Engineer: The target is a bacterial CopG family transcriptional regulator: MPTKSTKQEKNEKKYSNNIYVSPEPRKKLEEIVTEIGYKNGKVMAASAFVRYLIENYGEQAKKKILNNG

The starting antibody Fv, numbered sequentially along each chain, is: VH: QVQLVESGGGVVQPGRSLRLSCAASGFTSSSSFNHWVRQAPGKGLEWVAVITYSTKTEYYTDSVKGRFTISRDNSKNTLYLQMNTLRAEDTAVYYCARQELRRSKYIIILYEVWGKGTTVTVSS VL: DIQMTQSPSSLSASVGDRVTITCRASQSIRRLLNWYQQKPGKAPKLLIYAADTLPSGVPSRFSGSGSGTDFTLTISSLQPEDFATYYCQQDLKYPWTFGGGTKVEIK

Predicted structure:
Amino acid sequence: MPTKSTKQEKNEKKYSNNIYVSPEPRKKLEEIVTEIGYKNGKVMAASAFVRYLIENYGEQAKKKILNNG
Amino acid sequence: QVQLVESGGGVVQPGRSLRLSCAASGFTSSSSFNHWVRQAPGKGLEWVAVITYSTKTEYYTDSVKGRFTISRDNSKNTLYLQMNTLRAEDTAVYYCARQELRRSKYIIILYEVWGKGTTVTVSS
Amino acid sequence: DIQMTQSPSSLSASVGDRVTITCRASQSIRRLLNWYQQKPGKAPKLLIYAADTLPSGVPSRFSGSGSGTDFTLTISSLQPEDFATYYCQQDLKYPWTFGGGTKVEIK
């Protein structure tokens, strides 16, 4: 008999987590992503830009937040 | 559908100030960029400044930095250009122009509209 | 700043002629090149964006080509309403920079 963890592993390996962003910052995000998409000639997903920020600037943002309190 | 109407031009002496306005009617999106472009008599087009709608980032051509300020009143759907310390070489027709970027499946489409221009003459 | 060199500065042509205008950027602007038409006393009108894309309402006799530094505007069969000044403009970065213009006159 398969254990509980074996069956749940397929069902639990997701973060079905949309991150809520309030309207004003969301509009800024969409503007940036849309301009990048225009200049690159290909629509850019907002999630792709967020991933880029995390991978390249996440540590810098953390340091700034901790220094500013 | 979007129309842009500039106003505020006139004849002024060097060193004086003017404020140009550009009133927009019609739909406004978060992916828009508002420009001022000028054209001296008998000359070509020269870009002056831009302000982005959502991030409110401002850029200026070098010859106007420190003298001109672009701004936007979103409640009035109006773009402004405050022009201080005017010089003879600022004499031109000033156009406002609006770029809107619209998503279409795999690409981004540009929609752009220009006003009819307002004339600024700087002379002694 | 990216300098745009446009040629010729003027040309004379007859209705029905094929007209070619060139534009060269001082550095690569990829495909971010716009063309404008301006008639006397009027604002510029966007004719082509992203090197080769026609906005809605622009007649198909207009076409654009090029990438990198060298770009061409072509009018396949010149019409009376096409006598105007044409400007190229790079849209890669600020400041926007324009070519010097090409005045197309009736022969």

All structures and binding effects here are predictions from modelled interfaces, not measurements.

What happens with heavy-chain Ile107→Trp plus light-chain Asp91→Thr?

Analyst: The pair is predicted to diminish binding sharply. Ile107 in CDR-H3 only grazes target Gly41 and Val43, as Asp91 in CDR-L3 does target Tyr38 and Lys39. The mutant has no reliable modelled placement, so its contacts cannot show which mutation is responsible.

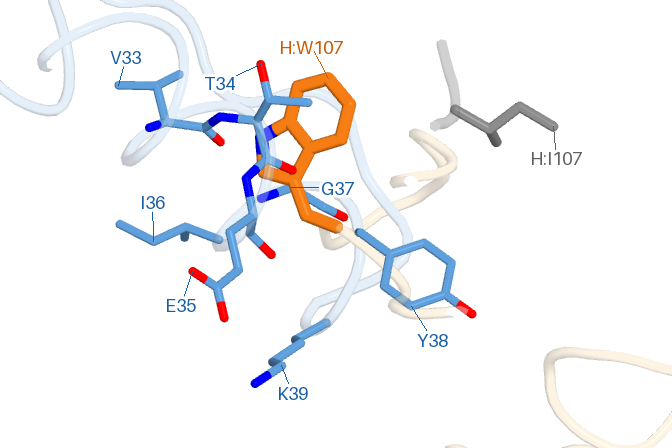
Heavy-chain Ile107→Trp laid onto the earlier pose near target Val33 to Lys39, with the old side chain gray, the new one orange and target residues blue. These views use one predicted model apiece and draw its polar contacts as dashes; a bond that most other predictions lack is treated as absent in the text.

Engineer: And heavy-chain Ile107→Leu alone?

Analyst: That is predicted to be harmless, with no gain. Leucine, similar in size and greasiness, still brushes target Val43. Heavy-chain Tyr106 loses its backbone hydrogen bond to Val43, while heavy-chain Phe33 gains contact with target Glu31. The baseline stays.

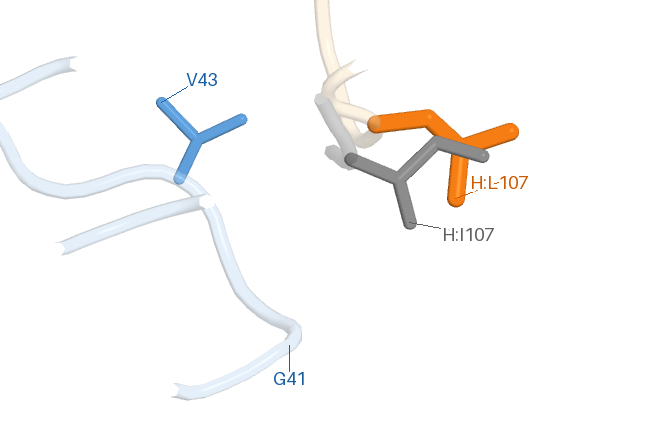
Heavy-chain Ile107→Leu beside target Gly41 and Val43.

Engineer: What about heavy-chain Ile108→Trp with light-chain Tyr49→Trp?

Analyst: Together they are predicted to be harmful. In CDR-H3, Ile108 lies against target Thr34, Gly37, Tyr38 and Val43; tryptophan trades Thr34 for Lys42. Framework position 49 keeps touching Tyr38, and heavy-chain Arg103 loses its salt bridge to target Glu30. The larger rings may fit poorly, though neither is isolated.

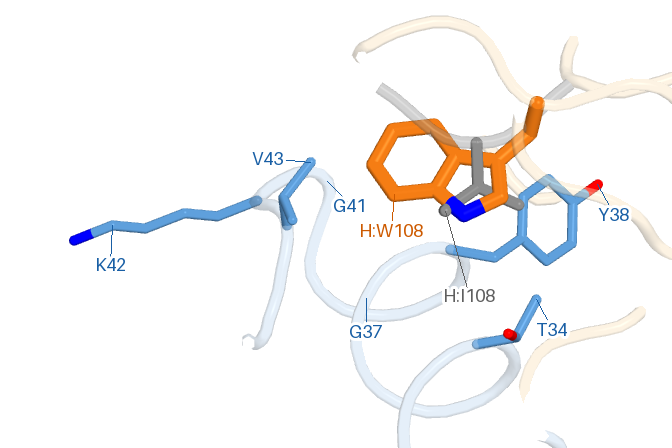
Heavy-chain Ile108→Trp among target Thr34, Gly37, Tyr38 and Gly41 to Val43.

Engineer: How does heavy-chain Ser32→Asn with light-chain Tyr49→Phe fare?

Analyst: Predicted binding is essentially unchanged. Either residue at CDR-H1 position 32 only skims target Glu31. Phe49 still rests against target Tyr38, suggesting the hydroxyl is dispensable. The heavy-chain Arg103 salt bridge disappears here too, so its loss need not be costly.

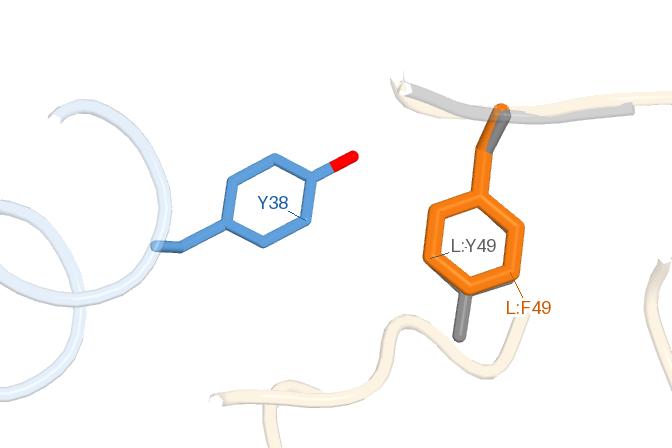
Light-chain Tyr49→Phe beside target Tyr38.

Engineer: And light-chain Leu92→Phe?

Analyst: It is predicted to be harmless but no improvement. This CDR-L3 residue hydrogen-bonds to target Lys39 through its backbone, which phenylalanine does equally well.

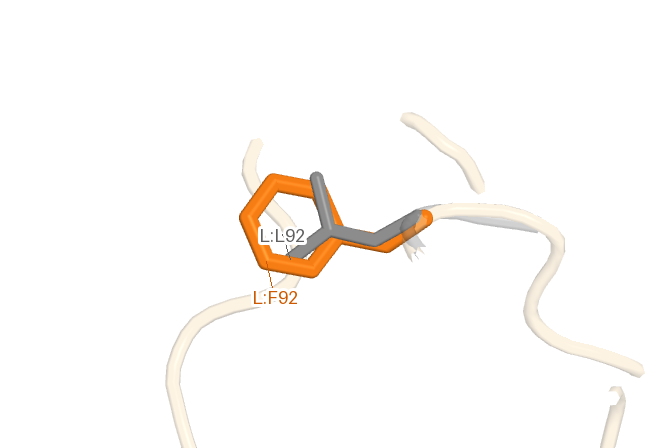
Light-chain Leu92→Phe, with no target residue close enough to draw.

Engineer: What do heavy-chain Ser54→Ala and Ile108→Val do together?

Analyst: They are predicted to boost binding, and become the baseline. In CDR-H2, Ala54 keeps serine's contacts with target Lys27 and Glu31, including the backbone hydrogen bond to Glu31, and adds Lys28. Val108 gives up target Val43 but retains Thr34, Gly37 and Tyr38. Heavy-chain Arg103 again loses its salt bridge. Smaller side chains may sit more snugly against the helix, but the credit cannot be divided.

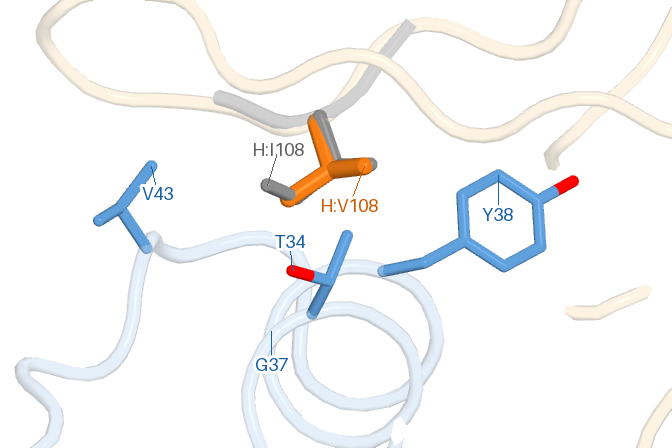
Heavy-chain Ile108→Val near target Thr34, Gly37, Tyr38 and Val43.

Engineer: What about heavy-chain Ser31→Val?

Analyst: This one is predicted to be helpful and is carried forward. In the baseline, Ser31 of CDR-H1 has no lasting contact. Valine nestles against target Glu30, Glu31 and Thr34, probably covering threonine's methyl group and the glutamates' carbon stems. The gain comes despite light-chain Leu32 losing contact with target Tyr38.

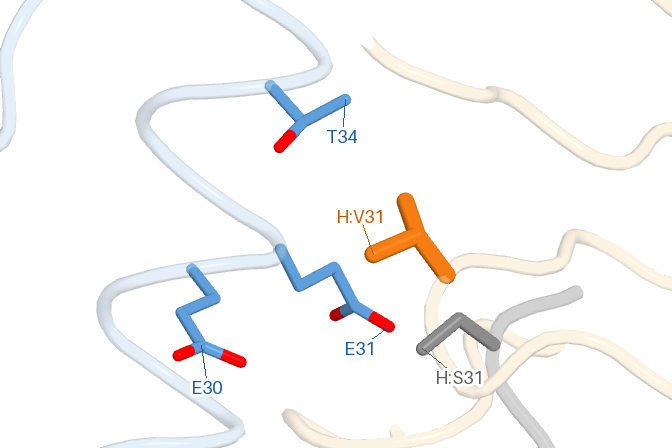
Heavy-chain Ser31→Val with target Glu30, Glu31 and Thr34.

Engineer: And heavy-chain Phe33→Ala with light-chain Arg30→Val?

Analyst: The combination is predicted to be very harmful. Phe33 in CDR-H1 lies across target Glu31 and Glu35, and Arg30 in CDR-L1 hydrogen-bonds to target Asn40. Neither shorter replacement holds any contact. Both ends of the site lose a grip, and either loss could dominate.

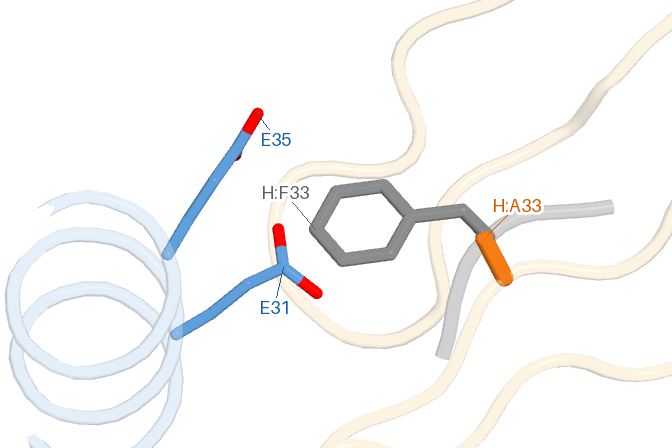
Heavy-chain Phe33→Ala near target Glu31 and Glu35.

Engineer: What happens with heavy-chain Ala54→Leu?

Analyst: Leucine is predicted to diminish binding. It swaps target Lys28 for Glu30 while keeping Lys27 and Glu31. Heavy-chain Thr52 and Thr55 gain contacts with Glu31, but heavy-chain Tyr53 loses its backbone bond to it, Thr55 leaves target Ile32, and heavy-chain Val108 leaves target Thr34. The extra bulk seems to shift the fit.

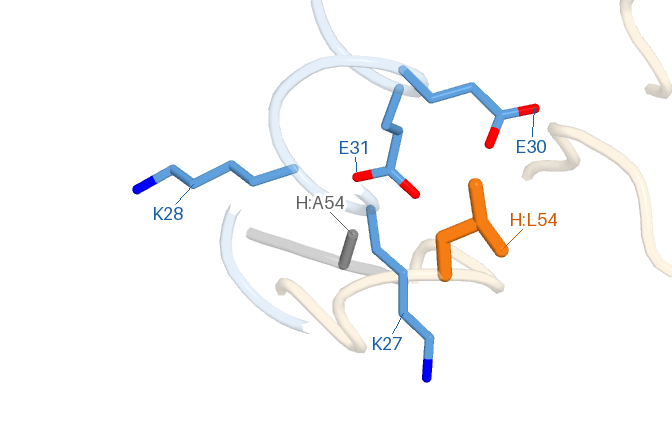
Heavy-chain Ala54→Leu among target Lys27, Lys28, Glu30 and Glu31.

Engineer: And heavy-chain Tyr53→Ser?

Analyst: The mutation is predicted to be neutral. Serine preserves this CDR-H2 residue's backbone bond to target Glu31, and both its hydroxyl and heavy-chain Thr52 now bond to that glutamate. New hydrogen bonds may gain little when they merely replace bonds to water.

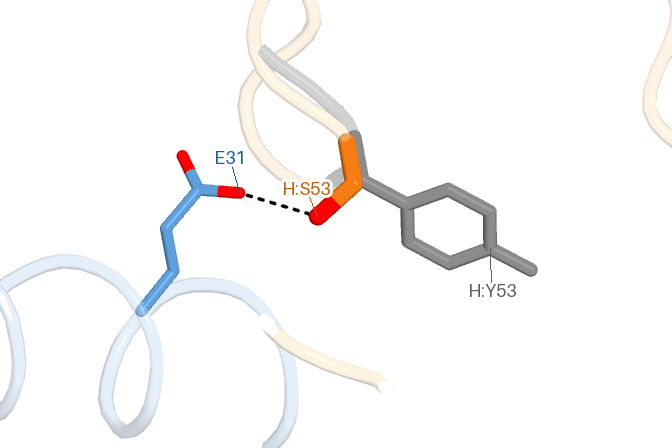
Heavy-chain Tyr53→Ser beside target Glu31.

Engineer: How about heavy-chain Tyr106→Pro?

Analyst: Proline is predicted to be harmful. Tyr106 in CDR-H3 pairs backbone to backbone with target Val43, whereas proline, which lacks an amide hydrogen and restricts the backbone, makes no stable contact. Despite some new contacts nearby, heavy-chain Leu101 leaves target Glu35, and heavy-chain Val108 leaves target Thr34 and Gly37. The Ile107→Leu mutant lost the same backbone bond harmlessly, so the wider rearrangement is the likelier cause.

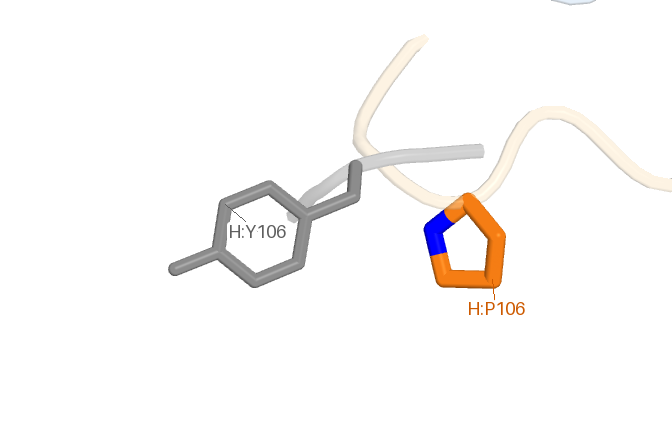
Heavy-chain Tyr106→Pro, with the old binder laid onto the new pose and no target residue close enough to draw.

Engineer: What about heavy-chain Phe33→Lys with light-chain Arg30→Ser?

Analyst: These are predicted to diminish binding. Lys33 replaces the ring's packing with a salt bridge to target Glu35, but also approaches the like-charged target Lys39. Ser30 loses the bond to target Asn40. Repulsion and lost contacts may outweigh the bridge, though the two positions remain unseparated.

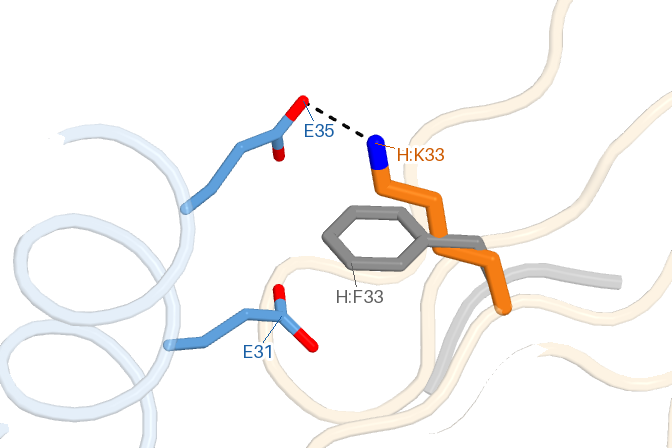
Heavy-chain Phe33→Lys near target Glu31 and Glu35.

Engineer: And light-chain Asp91→Glu?

Analyst: It is predicted to leave binding about the same. Aspartate hardly reaches the target, while the longer glutamate touches and hydrogen-bonds to target Tyr38. The cost of shielding a charge from water may cancel that benefit.

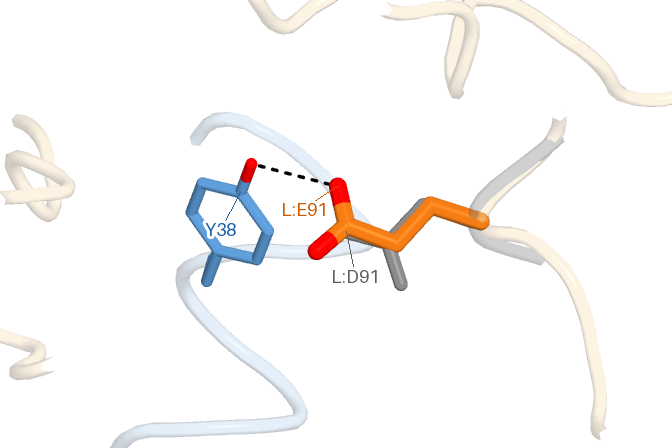
Light-chain Asp91→Glu beside target Tyr38.

Engineer: How do heavy-chain Val31→Ile and Arg103→Leu fare?

Analyst: The pair is predicted to be harmful. Ile31 keeps target Glu31 and Thr34 but loses Glu30. In the baseline, Arg103 of CDR-H3 touches Thr34 and hydrogen-bonds to the backbone of target Met44; leucine cannot make that side-chain bond and contacts target Val43 instead. Either change could explain the decline.

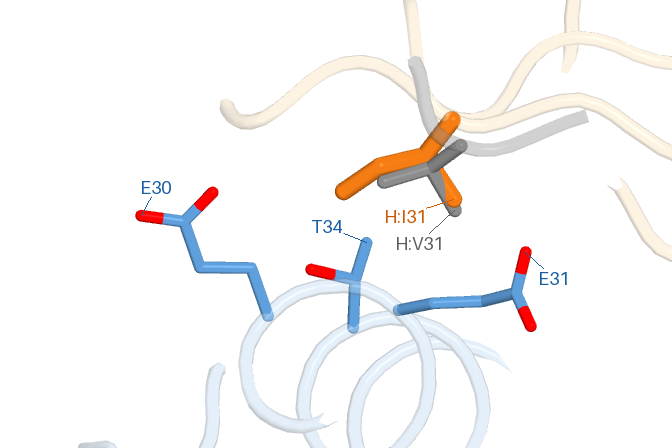
Heavy-chain Val31→Ile with target Glu30, Glu31 and Thr34.

Engineer: What about heavy-chain Tyr53→Ser combined with light-chain Leu32→Asn?

Analyst: This mutant is predicted to be harmless, without improving on the baseline. Ser53 and heavy-chain Thr52 bond to target Glu31 as before. Asn32 in CDR-L1 keeps leucine's contact with target Lys39 and adds a bond to its backbone. Light-chain Asp91 engages target Tyr38, while heavy-chain Leu101 leaves target Glu35. Again, added polar contacts bring no net gain.

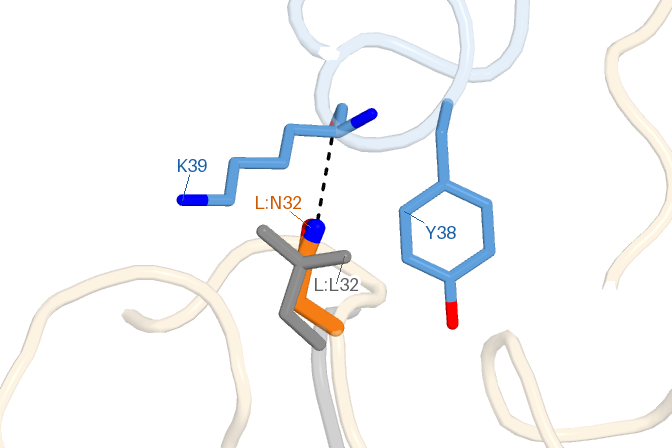
Light-chain Leu32→Asn near target Tyr38 and Lys39.

Engineer: And heavy-chain Thr55→Glu with Ile107→Ser?

Analyst: Those mutations are predicted to diminish binding. Thr55 in CDR-H2 sits against target Lys28 and Ile32 and bonds to Glu31 through both backbone and hydroxyl. Glutamate loses all of this, perhaps repelled by Glu31. Contact with target Lys27 passes from heavy-chain Ala54 to Tyr53. Ser107 remains marginal near target Val43, making position 55 the likelier cause, though it is not isolated.

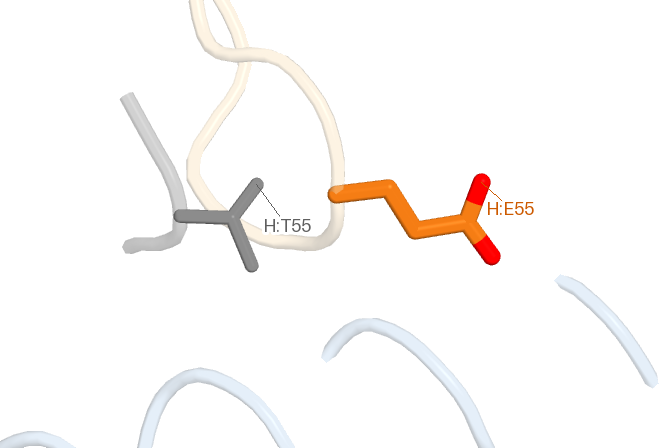
Heavy-chain Thr55→Glu, with the old binder laid onto the new pose and no target residue close enough to draw.

Engineer: What does light-chain Leu92→Asp do?

Analyst: No real change in binding is predicted. The backbone bond to target Lys39 persists, with no salt bridge forming, and light-chain Leu32 and Asp91 gain contacts with target Tyr38. Leucine, phenylalanine and aspartate all fare alike, consistent with a backbone role.

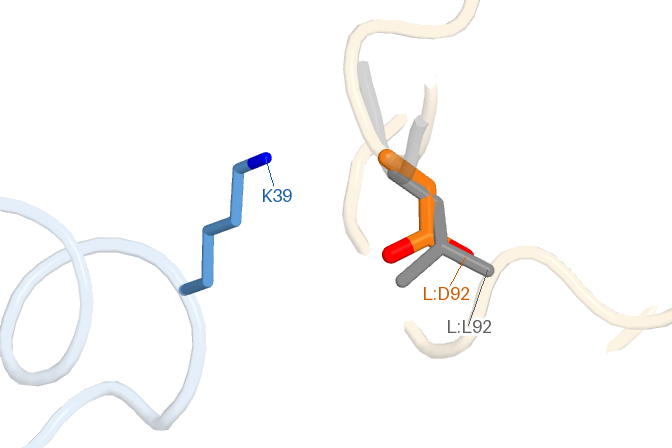
Light-chain Leu92→Asp beside target Lys39.

Engineer: And heavy-chain Thr52→Lys?

Analyst: Lysine is predicted to boost binding and joins the baseline. Threonine at this CDR-H2 position only grazes target Glu31, whereas the long, positive lysine forms a salt bridge with target Glu35. Unlike Lys33, it does so with the heavy-chain Phe33 ring still in place, which may explain the benefit.

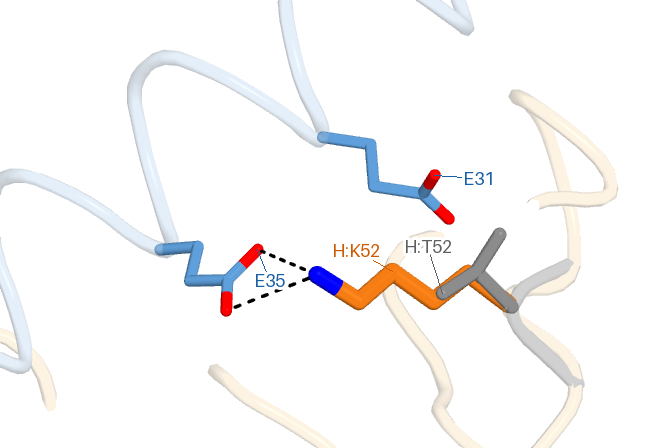
Heavy-chain Thr52→Lys near target Glu31 and Glu35.

Engineer: Which design is best overall?

Analyst: The one carrying heavy-chain Ser31→Val, Thr52→Lys, Ser54→Ala and Ile108→Val, with the light chain unchanged. It is predicted to bind far better than the start, although confidence in its interface is moderate. Its sequence is: VH: QVQLVESGGGVVQPGRSLRLSCAASGFTSSVSFNHWVRQAPGKGLEWVAVIKYATKTEYYTDSVKGRFTISRDNSKNTLYLQMNTLRAEDTAVYYCARQELRRSKYIVILYEVWGKGTTVTVSS VL: DIQMTQSPSSLSASVGDRVTITCRASQSIRRLLNWYQQKPGKAPKLLIYAADTLPSGVPSRFSGSGSGTDFTLTISSLQPEDFATYYCQQDLKYPWTFGGGTKVEIK

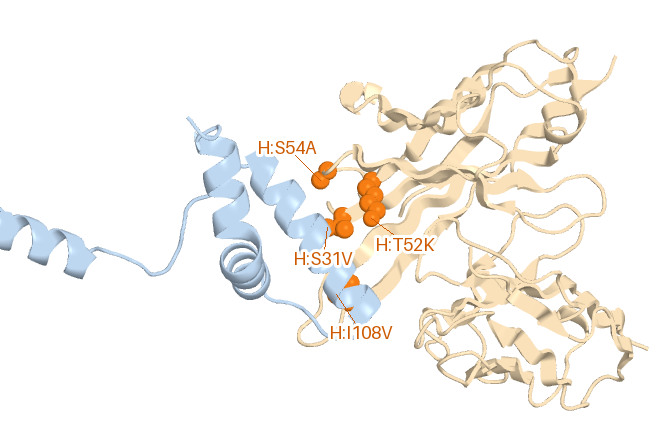
The final complex, with the target pale blue, the binder pale orange and side chains that differ from the start as orange spheres.

Engineer: What does this target want from a binder?

Analyst: The predictions favor a close fit along the target helix from Lys27 to Asn40 and the loop beyond. On the heavy chain, that means valine at 31 against target Glu30, Glu31 and Thr34, and lysine at 52 reaching Glu35. Compact residues at 54 and 108 are favored as a pair, and the backbone of 53 to 55 holds target Glu31. Heavy-chain Phe33, Thr55 and Arg103 and light-chain Arg30 look worth keeping, though each changes only alongside another mutation.

Target Tyr38 is surrounded by nonpolar or aromatic side chains: heavy-chain Leu101, Val108 and Leu110, and light-chain Tyr49. Heavy-chain 53 and light-chain 92, which bind through backbone, tolerate quite different residues.

The predictions argue against bulk at heavy-chain 54 and proline at 106, and less directly against tryptophan at 107 or 108, an acid at 55, or giving up the ring at 33. Extra hydrogen bonds alone bring no predicted gain.